Designing a nanobody against mutator protein MutT4

Target, mutator protein MutT4 from Atribacterota: MNITNVQACGGIVRKFEGQNQYILLIRKKNSPLWTLPKGHQENHESDQETAIREVQEETGYQCNIEKTAGEIKFQYQKNGQSFFERVKYFVMIPENNINAFDTEEIEEVRWVEIKEAKNFLFYQNEKDLIQIIIEKKF

Starting nanobody (both chains are numbered sequentially): EVQLVESGGGLVQTGDSLRLSCAASGSSIRFSTMAWFRQAPGKQRELVARVDSDGIIIYADFAKVRFTISRDTAKQTVYLQMSSLRPEDTAVYYCAVGYGSSAYWGQGTQVTVSS

Modelled complex:
């Protein structure tokens, strides 16, 4: 049995309005599911470069990395092939919304108050990651 | 590694009730989000209800009063009790589970509500 390793990076893009903290979620075209922005690492990229590029592509925001948020690991199968994926997440601060997001892949991008994000996020491991940020007041 | 089989759909009359079941096999779903989605002809698949591993439940606005989601962890099964069915509830209903960053879907069960 062959297991293909996959490295991806993503971002928890946040802003504050007073004491309220908001994060950026995406929903891909033809999908009802809300997720954090992420994507696969390309050749010669650092993890940080991957996260910045994928966040810009999927959300339209150019961001600076504030700190490492955590890593999610999981296995899945696709077309009979097994994969092991690692997704490293960074807490990020948007500088400006420079471009529209990739409308071929992304249907909607939304700012959501962080305490409400778990009502949008479908995947338990992403909800768990966000809960850690809430509890430790990153 | 997770397989989902929906059952309980069918043809019913306006005002009827129907209980959908989704049985999961393979890996345990105990710590996963489980959800029901539906897709009417020509429309995008939309959330009906979901329950996370902590027991937090979210309903779509149209479902809040008329539908109840529940799960039986011992049977690895999630249910959708639908009451006061209307013609606009006609759709294929899909069970979904989130495992890692992957979603697994059943084949769907047709619900048709005639006037």
């Amino acid at each position: 049995m062959n297991i293909t390793n996959v490295q991806a990076c993503g971002g928890i893009v946040r802003k504050f309005e007073g004491q309220n903290q908001y994060i950026l979620l995406i929903r891909k075209k033809n999908s009802p599911l809300w997720t954090l922005p992420k994507g696969h690492q390309e050749n010669h990229e650092s993890d940080q470069e991957t996260a910045i590029r994928e966040v810009q592509e999927e959300t339209g925001y150019q961001c600076n990395i504030e700190k490492t948020a955590g890593e999610i690991k999981f296995q899945y199968q696709k077309n009979g092939q097994s994969f092991f994926e690692r997704v490293k997440y960074f807490v990020m601060i948007p500088e400006n919304n420079i471009n529209a997001f990739d409308t071929e892949e992304i249907e909607e991008v939304r700012w959501v108050e962080i305490k409400e994000a778990k009502n949008f996020l479908f995947y338990q491991n992403e909800k768990d990651l966000i809960q850690i940020i809430i509890e430790k007041k990153f | 590694e997770v397989q989902l089989v929906e059952s309980g759909g069918g043809l019913v009359q306006t005002g009827d009730s129907l209980r959908l079941s989704c049985a999961a096999s393979g890996s345990s779903i105990r710590f996963s989000t489980m959800a029901w989605f539906r897709q009417a002809p020509g429309k995008q698949r939309e959330l009906v209800a979901r329950v996370d591993s902590d027991g937090i439940i979210i309903y779509a606005d149209f479902a809040k009063v008329r539908f109840t989601i529940s799960r039986d962890t011992a049977k690895q099964t999630v249910y959708l009790q639908m009451s006061s069915l209307r013609p606009e509830d006609t759709a294929v209903y899909y069970c979904a589970v989130g495992y890692g960053s992957s979603a697994y879907w059943g084949q769907g069960t047709q619900v048709t509500v005639s006037s």

Every structure and outcome here is a computed prediction, and none comes from a binding measurement.

Step 1. The binder's Ile56, in CDR2, has no consistent contact with the target. What does Ile56Leu do? Prediction: Affinity is essentially unchanged. Leu56 rests against the target's Lys118, but the binder's Arg50 loses its hydrogen bond to the backbone of target Asn119, so gain and loss may cancel. The starting sequence remains the working design.

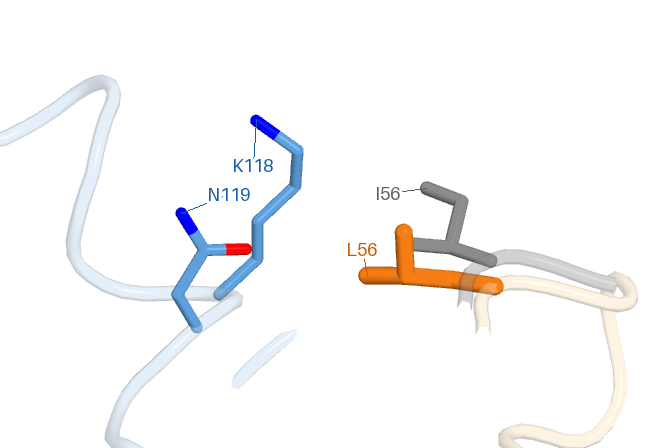
Ile56Leu near the target's Lys118 and Asn119, with the old side chain gray, the new one orange and target residues blue. These views use one predicted model apiece and draw its polar contacts as dashes; some don't hold up in repeat predictions, and the text doesn't count them.

Step 2. Gly98, in the binder's CDR3, just grazes the target's Phe122 and Tyr123. How does the design fare with Gly98Ala? Prediction: It is expected to be a much weaker binder, and the substitution is dropped. The model finds no reliable binding position. There may be no room for even a methyl group beside these rings, or the loop may need a backbone shape that favors glycine.

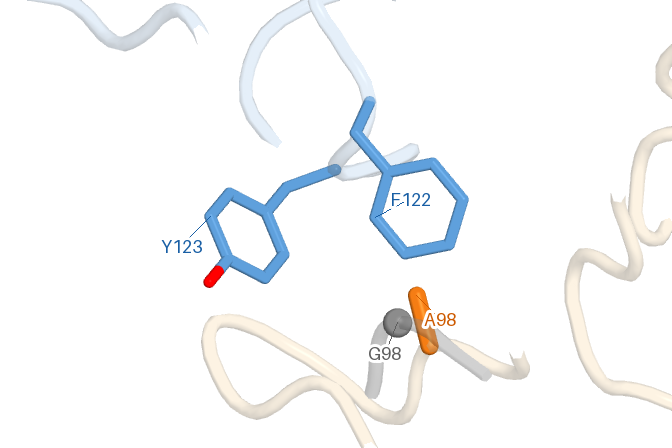
Gly98Ala beside the target's Phe122 and Tyr123.

Step 3. In the binder's CDR3, Gly100 forms a backbone hydrogen bond to the target's Asn125, while Ser102 brushes target Phe74, Tyr76 and Tyr123. What follows from Gly100Ser together with Ser102Gly? Prediction: The variant is far less likely to bind, by the model, and is set aside. Its placement on the target is uncertain. Moving a glycine could alter how the loop turns, but the effects of the two substitutions cannot be separated.

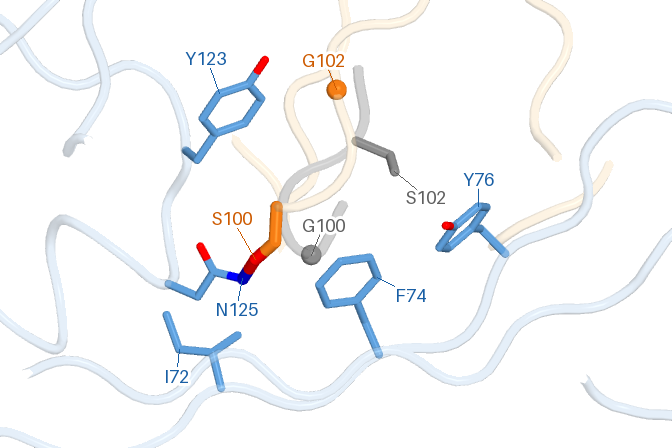
Gly100Ser and Ser102Gly with the target's Ile72, Phe74, Tyr76, Tyr123 and Asn125.

Step 4. The binder's Tyr99, also in CDR3, makes only slight contact with the target's Gln75. What is the effect of Tyr99Arg? Prediction: The variant is expected to bind about as well, and the working design stays. Arg99 grazes target Phe74 and the binder shifts, with its Arg50 losing a backbone bond to target Asn119 and its Ile58 no longer packing there. Neither side chain at 99 engages much, which may explain the tolerance.

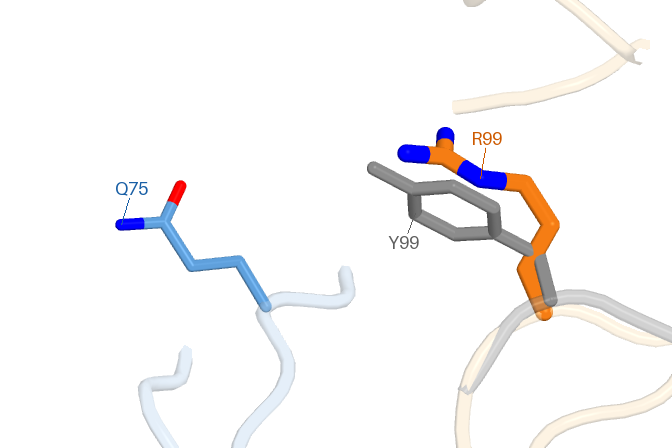
Tyr99Arg near the target's Gln75.

Step 5. The binder's Gly100 bonds through its backbone to target Asn125, and its Ser102 lies lightly against target Phe74, Tyr76 and Tyr123. What happens with Gly100Thr plus Ser102Gly? Prediction: Predicted affinity is lower, and the pair is not kept. No dependable complex emerges. The drop is smaller than in step 3 although threonine is bulkier than serine, so simple crowding at 100 is an incomplete explanation. The shared loss of Ser102 could also matter.

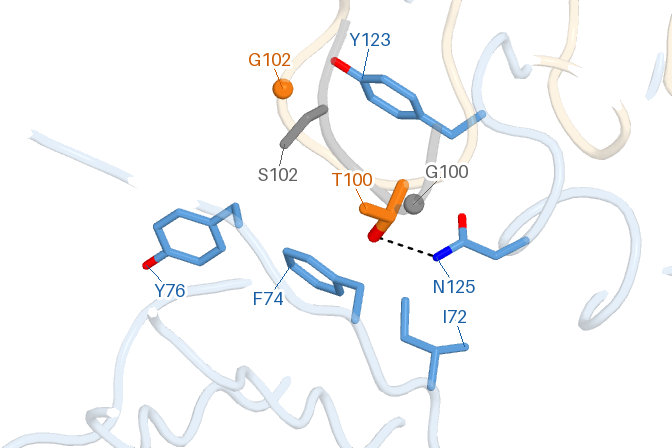
Gly100Thr and Ser102Gly with the target's Ile72, Phe74, Tyr76, Tyr123 and Asn125.

Step 6. Ala96, at the base of the binder's CDR3, is in faint contact with the target's Phe122. How does Ala96Arg change matters? Prediction: The design is predicted to bind much worse, so alanine stays. The model cannot place the variant with confidence. A long, charged side chain probably fits poorly so close to the hydrophobic surface around target Phe122.

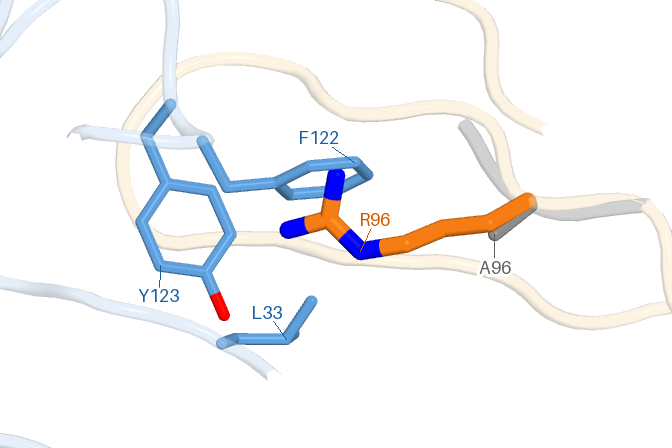
Ala96Arg, overlaid on the earlier design's pose, with the target's Leu33, Phe122 and Tyr123.

Step 7. The binder's Asp52, in CDR2, sits at the edge of contact with the target's Gln124 and Lys127. What comes of Asp52Val? Prediction: Predicted affinity falls sharply, and the substitution is discarded. No convincing binding arrangement remains. Valine removes a negative charge near both the target's lysine and the binder's own Arg50, so the aspartate may contribute more than its light contacts suggest.

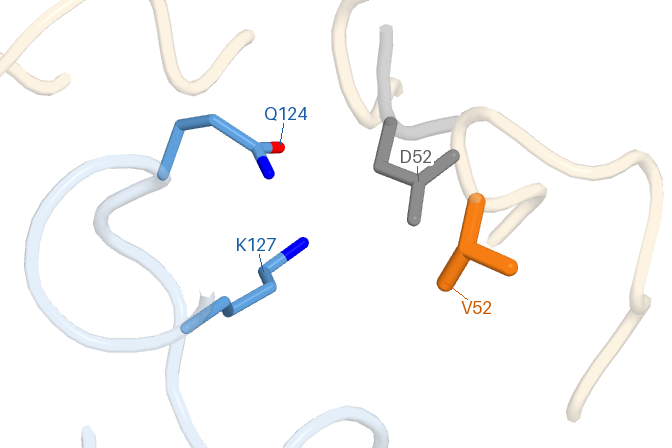
Asp52Val near the target's Gln124 and Lys127.

Step 8. Thr33, in the binder's CDR1, packs against the target's Phe122 and hydrogen bonds to that residue's backbone and to target Lys127. What does Thr33Asn do? Prediction: The variant is about as likely to bind, by the model, and threonine is retained. Asn33 keeps only the bond to the Phe122 backbone. The binder's Arg50 takes up packing against Phe122 while losing its bond to the backbone of target Asn119. Keeping that one bond from position 33 may be enough.

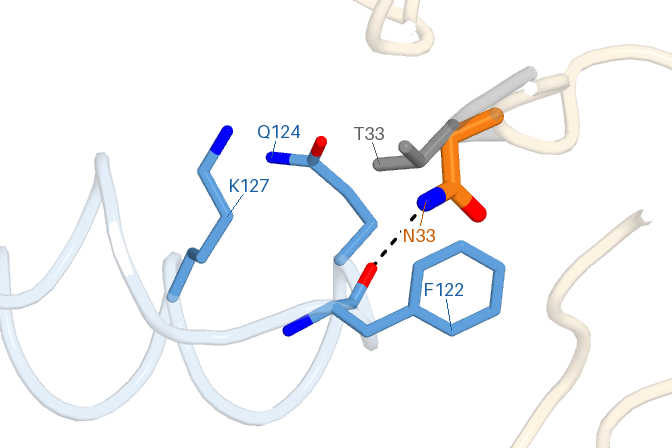
Thr33Asn with the target's Phe122, Gln124 and Lys127.

Step 9. The binder's Ile29, in CDR1, has no lasting target contact, and its Tyr99 only skims target Gln75. What results from combining Ile29Phe with Tyr99Arg? Prediction: This variant is predicted to bind better and becomes the working design. Phe29 still makes no regular contact, and Arg99 only skims Gln75. Elsewhere, the binder's Ser32 now packs against target Gln124, while its Thr33 loses the bond to target Lys127, and its Arg50 and Ile58 lose a backbone bond and packing, respectively, at target Asn119. These contacts do not explain the gain. Tyr99Arg alone was neutral, so Phe29 may help indirectly, but it is never tested without Arg99.

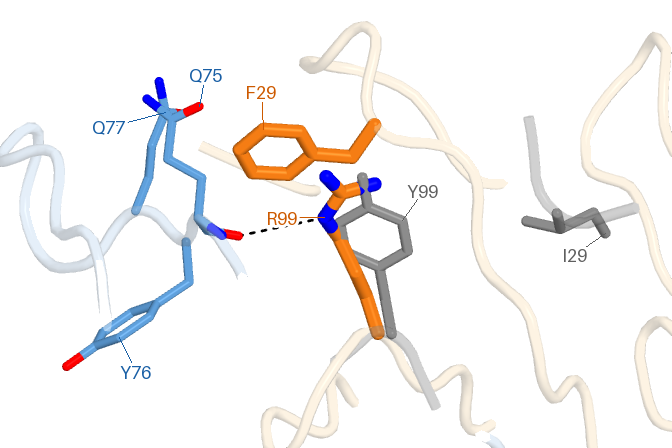
Ile29Phe and Tyr99Arg with the target's Gln75, Tyr76 and Gln77.

Step 10. The binder's Arg50, in CDR2, hydrogen bonds to the backbone of target Lys118 and Leu121, though it lies near the like charge of target Lys127. Its Val97, in CDR3, grazes target Phe122. How do Arg50Tyr and Val97Leu fare together? Prediction: The result is expected to be a weaker binder and is not carried forward. The nanobody sits differently, with Tyr50 against target Leu33, Phe122 and Tyr123 and hydrogen bonded to Tyr123, and Leu97 just reaching target Pro32. Losing arginine's backbone bonds is a plausible cause, though Leu97 may share responsibility.

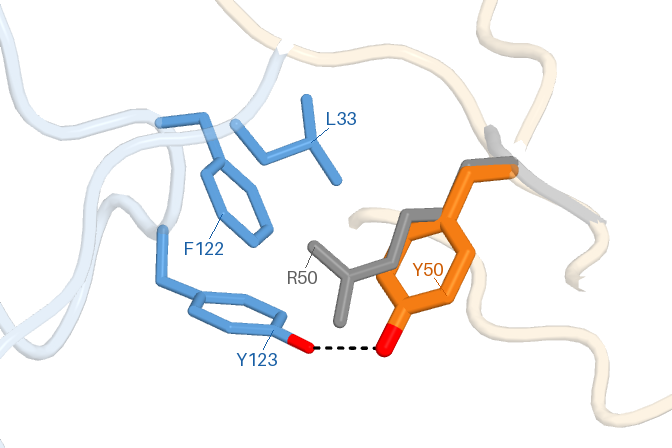
Arg50Tyr with the target's Leu33, Phe122 and Tyr123, the old binder overlaid on the new pose.

Step 11. In the working design, the binder's Ile58, in CDR2, has only a glancing contact with the target's Asn119. What is the effect of Ile58His? Prediction: Affinity stays about level, and the working design is unchanged. His58 and the binder's Arg50 both pack against Asn119, Arg50 regains its bond to that residue's backbone, and the binder's Thr33 bonds to target Lys127 again. In exchange, the binder loses Ser32's packing on target Gln124, Arg50's bond to the target Leu121 backbone, and Asp52's salt bridge with target Lys127. The trade appears to be even.

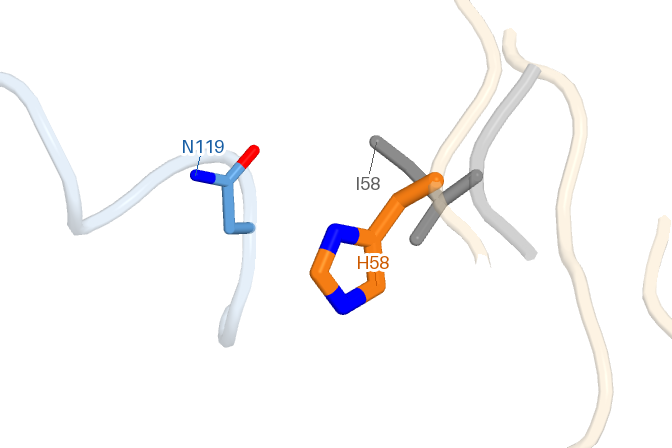
Ile58His beside the target's Asn119.

Step 12. The binder's Gly98 now lightly touches the target's Phe122. What happens with Gly98Val? Prediction: The variant is far less likely to bind, by the model, and glycine stays. As with alanine in step 2, no trustworthy complex forms. Both results suggest that this position lacks either the space or the backbone geometry for a side chain.

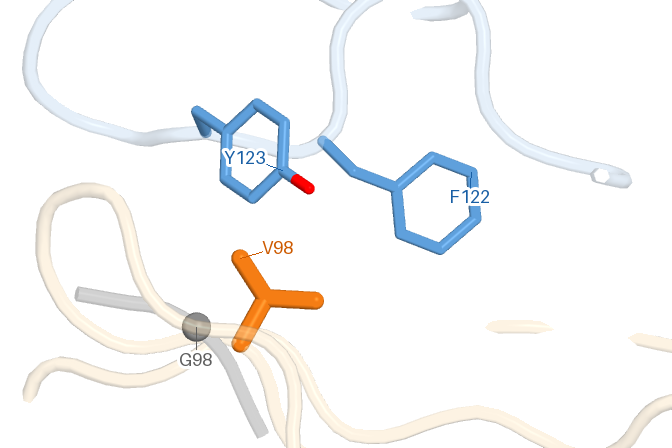
Gly98Val beside the target's Phe122 and Tyr123.

Step 13. The binder's Ser32, in CDR1, packs against target Gln124, and its Arg50 bonds to the backbone of target Lys118 and Leu121. What follows from Ser32Thr with Arg50Tyr? Prediction: The design is predicted to bind worse, and both substitutions are dropped. The nanobody again adopts a different position, where Thr32 brushes target Asn30, and Tyr50 packs against target Leu33 and Tyr123 and hydrogen bonds to the latter. Arg50Tyr is common to this step and step 10, making it the likelier cause, although it is never tried alone.

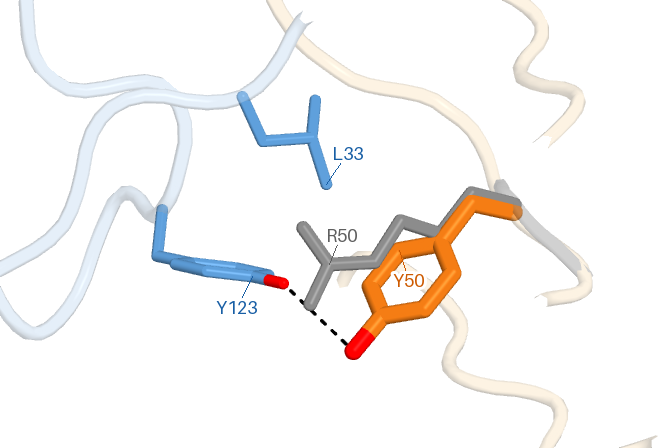
Arg50Tyr with the target's Leu33 and Tyr123, the old binder overlaid on the new pose.

Step 14. Ala103, in the binder's CDR3, rests on the target's Tyr123. How does the design respond to Ala103Gly? Prediction: Predicted affinity is much lower, so alanine is kept. The model no longer settles on a credible complex. Glycine removes the methyl group that meets the aromatic ring and makes the loop more flexible, and either effect could be costly.

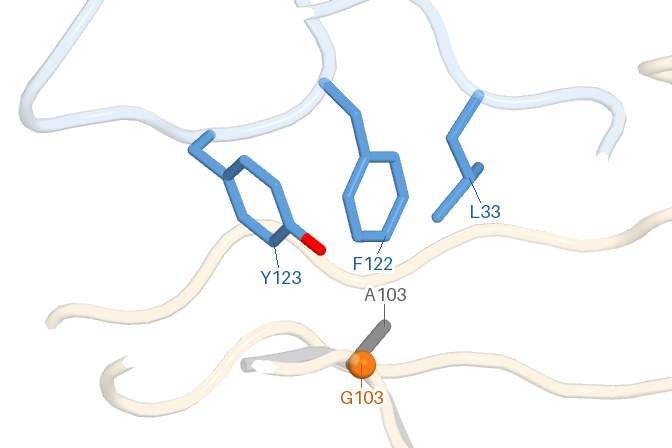
Ala103Gly, overlaid on the earlier design's pose, with the target's Leu33, Phe122 and Tyr123.

Step 15. The binder's Ser101, in CDR3, packs against the target's Phe74 and Tyr123 and makes a backbone hydrogen bond to Tyr123. What does Ser101Glu do? Prediction: The variant is expected to be a much stronger binder and becomes the working design. Glu101 keeps those contacts, adds a salt bridge to target Lys38 and a hydrogen bond to target Tyr89, and also packs against target Ile72, Tyr89 and Glu126. The binder's Glu1 gains a backbone bond to target Gln77. The longer side chain seems to fill space that serine left empty, and its pairing with lysine apparently outweighs the nearby negative charge of Glu126.

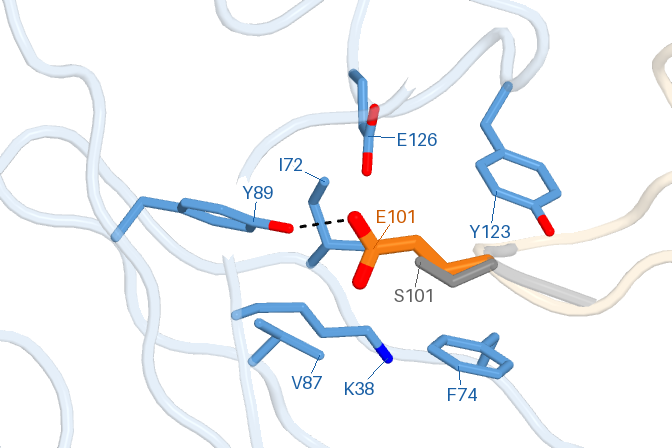
Ser101Glu among the target's Lys38, Ile72, Phe74, Val87, Tyr89, Tyr123 and Glu126.

The best design overall carries Ile29Phe, Tyr99Arg and Ser101Glu, and is predicted to bind far better than the starting nanobody, with a confidently modelled interface.

Final nanobody: EVQLVESGGGLVQTGDSLRLSCAASGSSFRFSTMAWFRQAPGKQRELVARVDSDGIIIYADFAKVRFTISRDTAKQTVYLQMSSLRPEDTAVYYCAVGRGESAYWGQGTQVTVSS

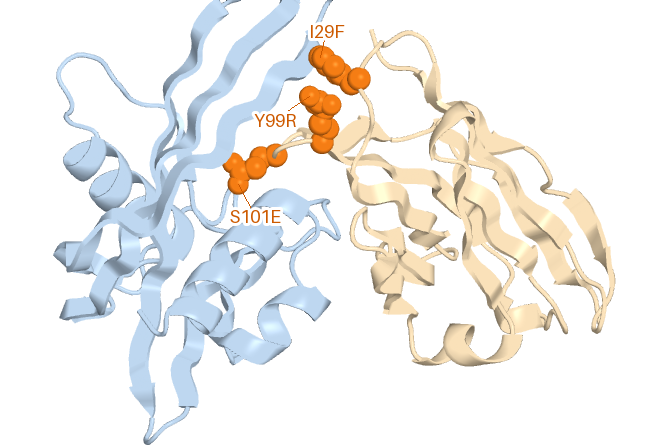
The whole final complex, with the target pale blue, the binder pale orange and the side chains that differ from the start as orange spheres.

On this target, the predictions favor glutamate at binder position 101, reaching past the target's aromatic rings to its Lys38 and Tyr89. Around it they favor a compact CDR3, with Ala96 and Gly98 beside target Phe122, Ala103 against target Tyr123, and the Gly100 and Ser102 pair intact. The binder's framework residues Phe37 and Trp105 cover the target's hydrophobic Pro32 and Leu33, though neither framework position is varied here.

Along the target's stretch from Lys118 to Lys127, the predictions favor polar partners: threonine or asparagine at binder position 33 for the Phe122 backbone, arginine at 50 for the Lys118 and Leu121 backbone, and aspartate at 52 for Lys127. Binder positions 56, 58 and 99 tolerate the substitutions tried, and Phe29 with Arg99 is favored for reasons the contacts leave open. In the binder, the predictions argue against a side chain at 98, arginine at 96, valine at 52, glycine at 103, changing 100 and 102 together as tried, and probably tyrosine at 50.